The starting design is a nanobody (VHH) modelled against a sigma-54 modulation protein-like ribosome-associated protein from Flavobacteriaceae.

Target: METIFEFVNIDKSENLEAFTQKKLNKLETKYDWIVRANIFFKRDENKKPNGYITEVRLSAPGPEIFAQSDENSFEASIAETTRDLDRQCEKRKAKMSTH

Starting design: QVQLQESGGGLVQAGGSLRLSCAASGGTDDIKAMAWFRQAPGKAREFAAGIYWLSGGADYEDSVKGRFTISRDNAKNTMYLQMNSLKPEDTAVYYCAAVVRSTSFYFGDPEVDYYWGKGTQVTVSS

Backbone model:
Amino acid sequence: METIFEFVNIDKSENLEAFTQKKLNKLETKYDWIVRANIFFKRDENKKPNGYITEVRLSAPGPEIFAQSDENSFEASIAETTRDLDRQCEKRKAKMSTH
Amino acid sequence: QVQLQESGGGLVQAGGSLRLSCAASGGTDDIKAMAWFRQAPGKAREFAAGIYWLSGGADYEDSVKGRFTISRDNAKNTMYLQMNSLKPEDTAVYYCAAVVRSTSFYFGDPEVDYYWGKGTQVTVSS
Repeated sequence: METIFEFVNIDKSENLEAFTQKKLNKLETKYDWIVRANIFFKRDENKKPNGYITEVRLSAPGPEIFAQSDENSFEASIAETTRDLDRQCEKRKAKMSTH
Repeated sequence: QVQLQESGGGLVQAGGSLRLSCAASGGTDDIKAMAWFRQAPGKAREFAAGIYWLSGGADYEDSVKGRFTISRDNAKNTMYLQMNSLKPEDTAVYYCAAVVRSTSFYFGDPEVDYYWGKGTQVTVSS
């Protein structure tokens, strides 16, 4: 799957990209029909200790799947967002598997 | 809690343009996305255009792609729909919708719990 990262009001982080890519690679192993992920990171200082926001949009057959989480670290918000995407992808896979 | 107020509907000739607005108030800090749905006479309400609130990414139903442009002004908590090259088939009540509680979804999923505006009529004459 193609991945596109955007960092808003925070410095680009290769470690964060690698962590996210590892999670998305596991997702692609389960759902090989995912074409692209757009990943958006934002830090909202007004929400401390939270405000580590991760948004992912998945391009796939059918409508684009969206997930977003706000946690107290980017690693936590990436993990929660990825878990939400897994649930949505499982629902879509079930609809595809009518045979 | 979240209240939505549409404006900008009306009567327009085919080929014309309209711009719809939807102002959000009350509990707006948790909005994940906003969307326009439309309901033509005798038909179900269907997704037209959506915008992800934080990132500004947009998604469109195929029949409006290239003619409609969704946008937002975060400072005013207001979403806009620029509708160009209008056709009689675009005649509908246009509803503003907001996604607040759901953290994952796709637009048009009937399981998503939207907050709805009251709607604004758009009529396109031939």

The structures and changes in binding described here are all computed, not measured. Residues are numbered sequentially along each chain, without an antibody numbering scheme.

The binder's CDR2 lies across the target's strands, with Lys32 of CDR1 packing on target Phe66. CDR3 pairs backbone to backbone with target Phe66 and Gln68, and reaches a helix bearing Asp84, Gln88, Lys91 and Lys95. Each variant changes binder residues in the reference, the best design so far.

## Variant 1

Does Ser55→Tyr/Phe105→Tyr/Phe107→Ile outperform the reference?

Prediction: No, it underperforms badly. The variant has no reliable pose. In the reference, Ser55 packs on target Phe40 and hydrogen-bonds to target Glu55, a spot where tyrosine may be too bulky. Phe105 lies against target Phe66 and Phe107 grazes target Pro63, so those changes could also contribute.

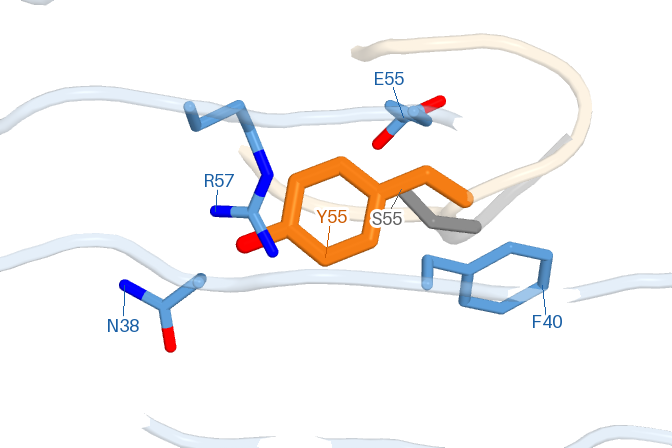
Ser55→Tyr overlaid on the reference pose near target Phe40, Glu55 and Arg57, with the old side chain gray, the new one orange and target residues blue. In every panel, a dashed line is a polar contact in that particular model; the text follows the consensus of the predictions, so the two can differ.

## Variant 2

Would Lys32→Gln/Ser55→Glu/Ser104→Ala make the binder better?

Prediction: Probably not; it looks much worse. No convincing complex emerges. Glutamate at binder position 55 would replace a hydrogen bond to target Glu55 with a like charge, a plausible source of repulsion. The changes also affect Lys32, on target Phe66, and Ser104, on target Ala67 and Asp84.

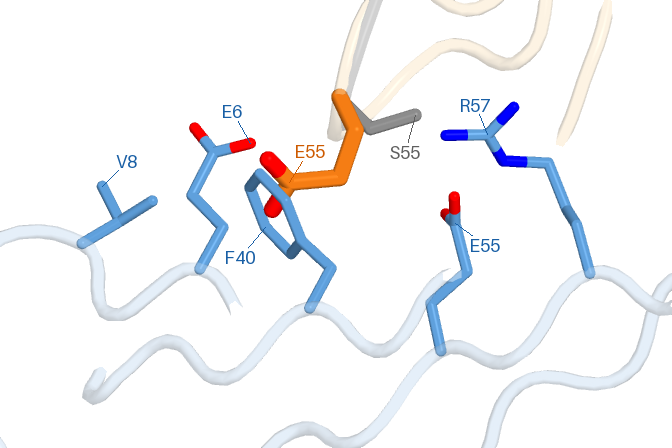
Ser55→Glu overlaid on the reference pose near target Phe40, Glu55 and Arg57.

## Variant 3

Should Tyr52→Asn/Gly57→Gln/Phe107→Met go into affinity maturation?

Prediction: No; it seems to undermine binding severely. The binder's placement becomes uncertain. Tyr52 packs on target Arg57 and Phe66 and hydrogen-bonds to target Glu64, a span that asparagine is probably too short to cover. Binder Gly57 and Phe107 only brush the target, though replacing them may still disturb their loops.

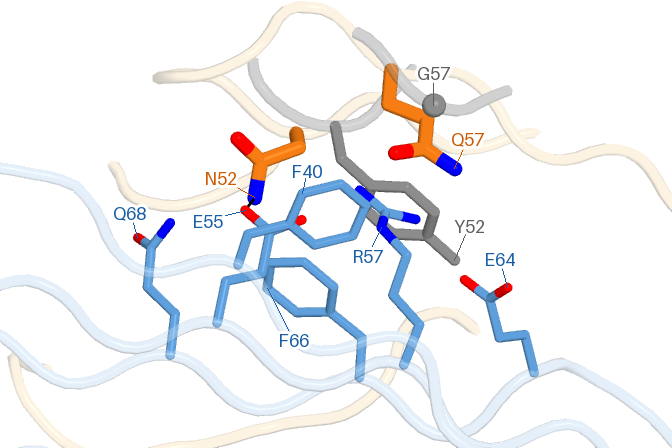
Tyr52→Asn/Gly57→Gln near target Arg57, Glu64 and Phe66.

## Variant 4

With Tyr106→Thr/Phe107→Arg, does the binder become less sticky?

Prediction: Yes, far less sticky. It finds no dependable pose. Tyr106 rests on target Pro63 and hydrogen-bonds to target Lys95, and threonine lacks both its ring and its reach. Arginine at 107 also brings positive charge toward a basic part of the target.

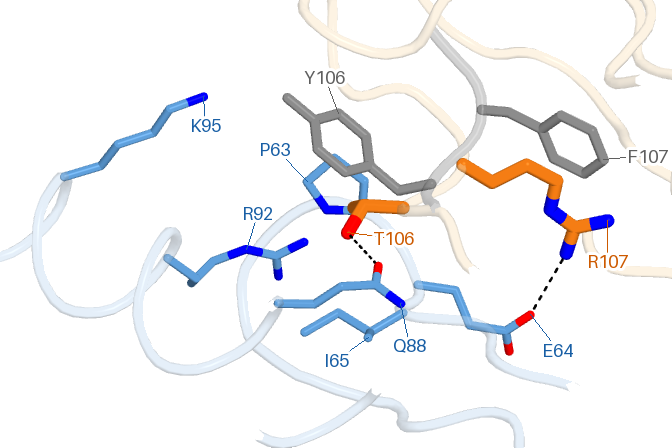
Tyr106→Thr/Phe107→Arg near target Pro63, Arg92 and Lys95.

## Variant 5

Does Asp29→Pro/Leu54→Val/Phe105→Ile lose or gain affinity?

Prediction: It loses a great deal. The modelled docking is unreliable. Leu54 packs on target Phe40, Lys42 and Ile53, which shorter valine may not reach. Isoleucine removes the ring that Phe105 sets against target Phe66, and proline could constrain CDR1 where Asp29 skims target Lys47.

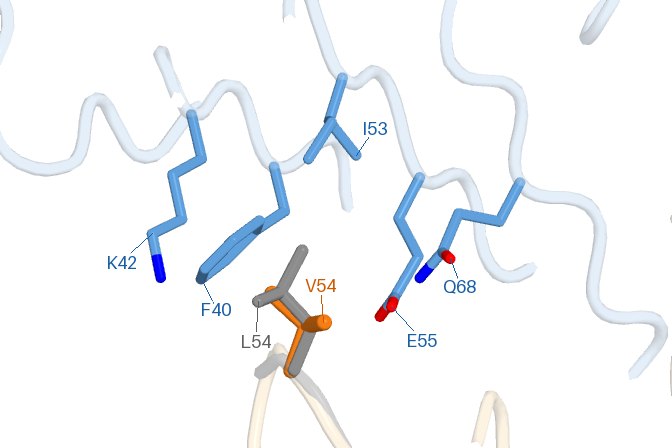
Leu54→Val overlaid on the reference pose near target Phe40, Lys42 and Ile53.

## Variant 6

Is Thr103→Ala/Phe105→Ser a stronger binder than the reference?

Prediction: No, it is much weaker. No clear pose remains. These positions pair with the backbone of target Gln68 and Phe66. Such pairing is possible with either replacement, but alanine cannot copy Thr103's side-chain hydrogen bond to target Asp84, and serine offers little surface to target Phe66.

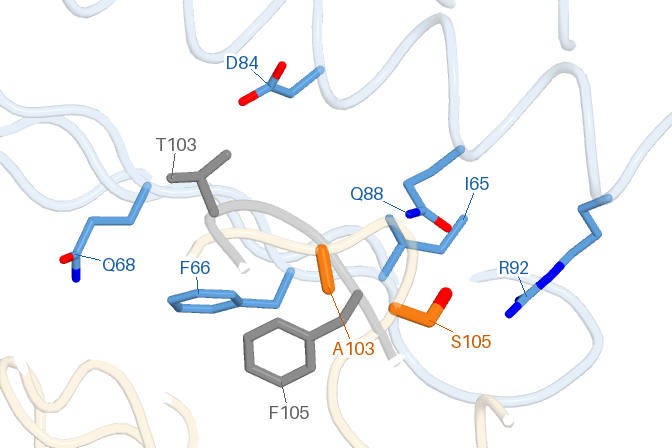
Thr103→Ala/Phe105→Ser overlaid on the reference pose near target Phe66, Gln68 and Asp84.

## Variant 7

Would Asp29→Ser/Ser104→Ala improve the binder?

Prediction: Probably, yes. This variant becomes the reference, carrying both changes forward. Ala104 keeps serine's packing on target Ala67 and Asp84 and its backbone hydrogen bond to target Gln88, so the hydroxyl appears dispensable. Ser29 gives up a marginal contact with target Lys47.

A methyl group may suit the enclosed space at 104, but the contacts do not explain the gain or show which change supplies it. The result does suggest that variant 2 suffered from its other changes.

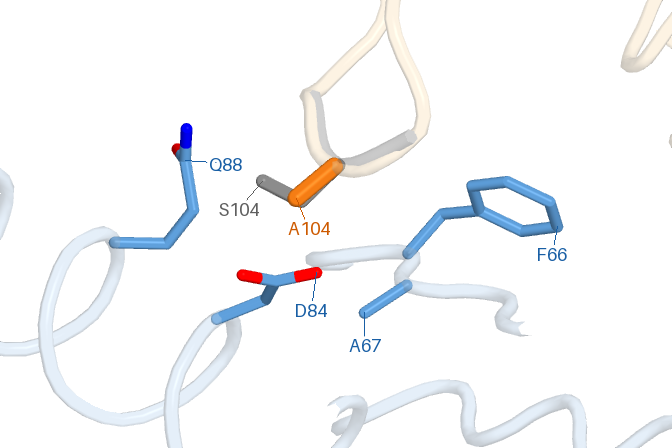
Ser104→Ala near target Ala67, Asp84 and Gln88.

## Variant 8

Is Asp59→Glu/Tyr106→Leu worth carrying forward?

Prediction: No; it seems to weaken binding sharply. Glu59 packs on target Glu64 and hydrogen-bonds to its backbone, but like Asp59 it puts negative charge beside an acid. Leu106 packs on target Pro63 and Ile65 and loses the hydrogen bond to target Lys95.

Elsewhere, binder Tyr52 loses its bond to target Glu64, while binder Asp30 gains a salt bridge to target Lys47, and Lys32 and Leu54 add packing. New contacts apparently need not compensate for disturbed ones.

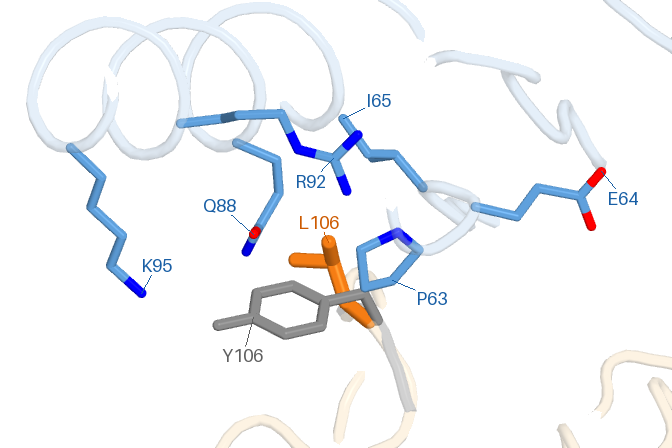
Tyr106→Leu near target Pro63, Ile65 and Lys95.

## Variant 9

Does Leu54→Arg/Glu111→Ser loosen the binder's hold?

Prediction: Yes, greatly. The complex has no well-defined arrangement. Arginine puts a positive charge on leucine's largely nonpolar patch, next to target Lys42. Serine cannot form Glu111's salt bridge with target Lys91. Either could be costly.

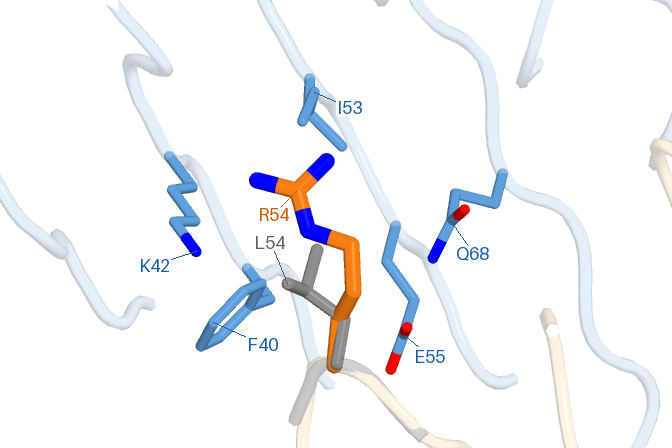
Leu54→Arg overlaid on the reference pose near target Phe40, Lys42 and Ile53.

## Variant 10

Does affinity rise or fall with Tyr52→Trp/Thr103→Leu/Phe105→Glu?

Prediction: It falls steeply. No pose can be trusted. Both binder rings on target Phe66 are replaced: tryptophan lacks Tyr52's hydroxyl for target Glu64, and glutamate puts charge where Phe105 packs. The effect of leucine at 103, opposite target Gln68, cannot be separated from these.

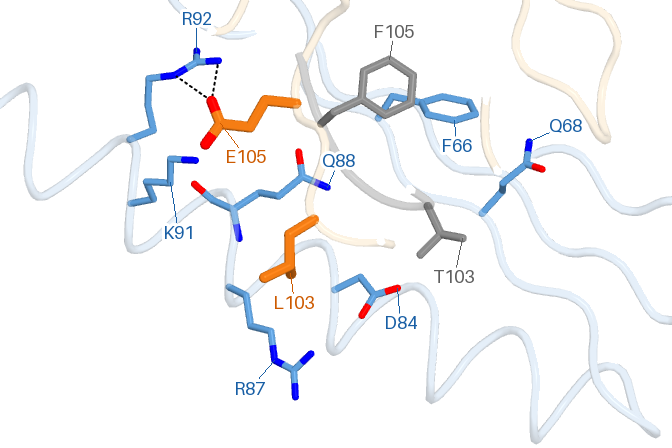
Phe105→Glu/Thr103→Leu near target Phe66, Gln68 and Asp84.

## Variant 11

Does Tyr106→Gly/Glu111→Pro bind better than the reference?

Prediction: No, it falls far short. Gly106 only grazes target Pro63 and Glu64, giving up tyrosine's packing and its bond to target Lys95. Pro111 makes no lasting contact in place of the salt bridge to target Lys91. As in variant 8, binder Tyr52 loses its bond to target Glu64, hinting that Tyr106 helps position this target loop.

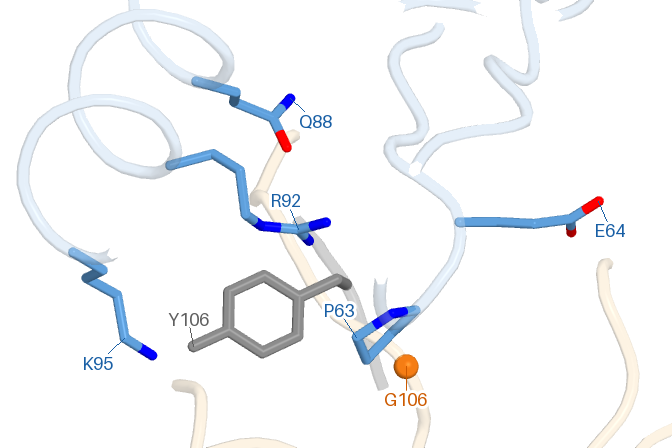
Tyr106→Gly near target Pro63, Glu64 and Lys95.

## Variant 12

Would Tyr52→His/Asp109→Tyr make a better binder?

Prediction: Probably not; it looks far worse. The binder settles into no credible pose. Histidine may be too short to cover target Arg57 and Phe66 while reaching target Glu64. In the current reference, Asp109 also forms a salt bridge with target Lys91, which neutral tyrosine cannot do.

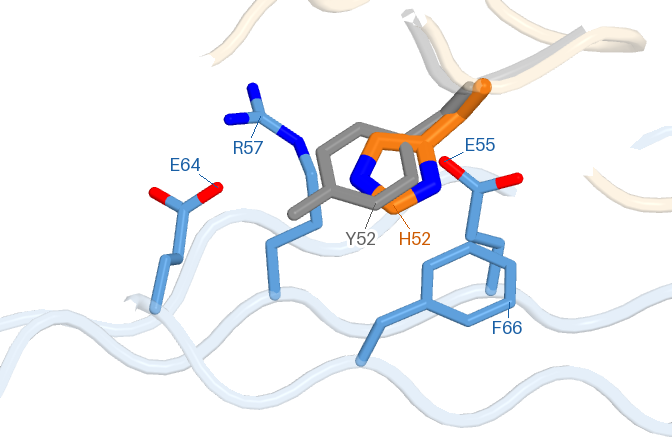
Tyr52→His near target Arg57, Glu64 and Phe66.

## Variant 13

Does Gly57→Asp/Thr103→Tyr/Ala104→Asn belong in the next round?

Prediction: No; it seems to damage binding heavily. Its placement is unresolved. Aspartate might pair with target Arg57, which binder Gly57 lightly touches, but no benefit is evident. Asparagine may crowd Ala104's space between target Ala67 and Asp84, while tyrosine adds bulk beside the backbone pairing with target Gln68.

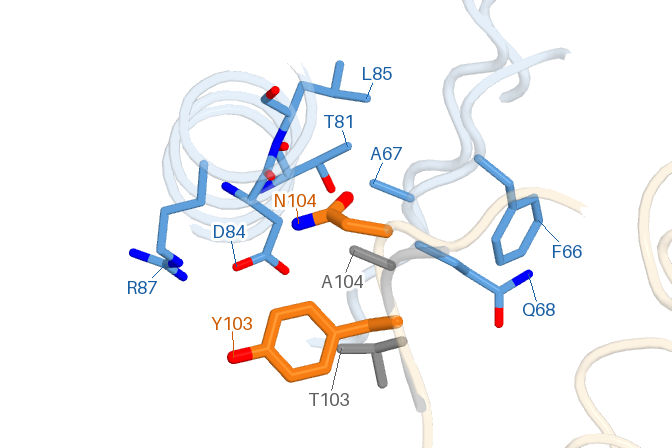
Ala104→Asn/Thr103→Tyr overlaid on the reference pose near target Ala67, Gln68 and Asp84.

## Variant 14

Is the binder less sticky with Leu54→Phe/Phe105→Tyr?

Prediction: Yes, much less. Phe54 packs on target Lys42 and Glu55, giving up leucine's contacts with target Phe40 and Ile53. Tyr105 keeps the backbone pairing and packing with target Phe66, although binder Lys32 loses contact with that ring. Poor fit at 54 is the more visible explanation, but the added hydroxyl at 105 may matter too.

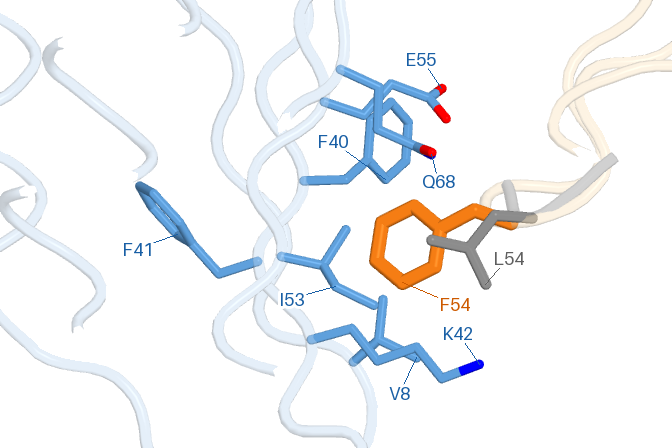
Leu54→Phe near target Phe40, Lys42, Ile53 and Glu55.

## Variant 15

Does Ile31→Leu/Ser102→His/Thr103→Lys lose or gain affinity?

Prediction: It gains affinity. All three changes enter the new reference. Lys103 keeps threonine's backbone pairing with target Gln68 and adds a salt bridge to target Glu80, an acid that its long, positive side chain can reach. Positions 31 and 102 make no steady target contact before or after. The salt bridge is the likeliest cause, though indirect help from the other changes remains possible.

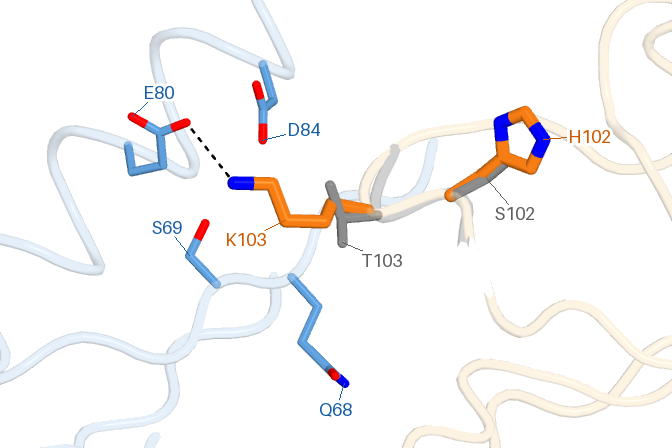
Thr103→Lys/Ser102→His near target Gln68, Glu80 and Asp84.

## Variant 16

Does Tyr52→Arg/Ser55→Thr/Glu111→Lys outperform the reference?

Prediction: No, it underperforms by a wide margin. It yields no reliable complex. Arginine replaces the ring lying on target Arg57 with a like charge, and lysine turns Glu111's attraction to target Lys91 into likely repulsion. Threonine keeps a hydroxyl for target Glu55 but adds a methyl group near target Phe40, with unknown effect.

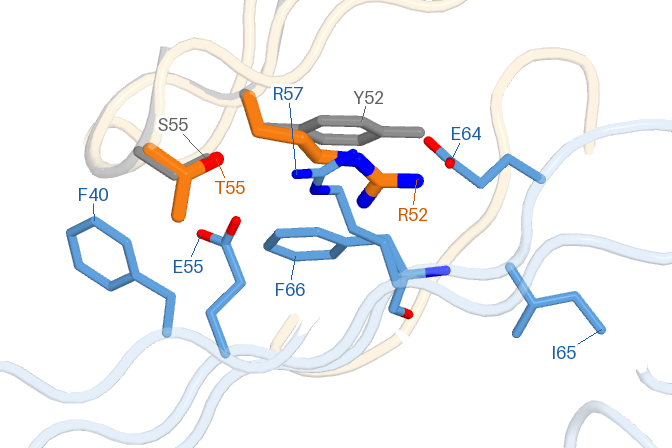
Tyr52→Arg/Ser55→Thr overlaid on the reference pose near target Glu55, Arg57 and Phe66.

## The best design and what the target favors

The best design is variant 15, which differs from the start by Asp29→Ser/Ile31→Leu/Ser102→His/Thr103→Lys/Ser104→Ala. It is predicted to bind far better than the start, with a confidently modelled interface.

Final design: QVQLQESGGGLVQAGGSLRLSCAASGGTSDLKAMAWFRQAPGKAREFAAGIYWLSGGADYEDSVKGRFTISRDNAKNTMYLQMNSLKPEDTAVYYCAAVVRHKAFYFGDPEVDYYWGKGTQVTVSS

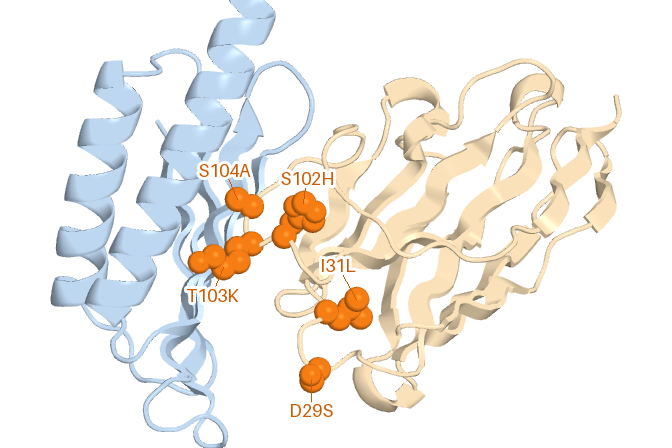
The whole final complex, with the target pale blue, the binder pale orange and side chains that differ from the start as orange spheres.

Because changes always came in groups, preferences at single positions are inferences. In CDR3, the predictions favor backbone pairing from positions 103 and 105 to target Gln68 and Phe66. They favor lysine at 103 for target Glu80, a small residue such as alanine at 104, and phenylalanine at 105. Tyr106 is favored on target Pro63, although its bond to target Lys95 is absent from the final model. Acids at 109 and 111 suit target Lys91.

In CDR2, the predictions favor Tyr52 across target Arg57, Glu64 and Phe66, Leu54 on the patch around target Phe40 and Ile53, and a small hydroxyl-bearing Ser55 for target Glu55. Binder Lys32 completes the packing around target Phe66.

The predictions argue against replacing the binder's rings at 52, 105 and 106, resizing Leu54, crowding 55 or 104, and removing the acids that face target Lys91. They also disfavor adding like charges beside target Lys42, Glu55, Arg57 or Lys91.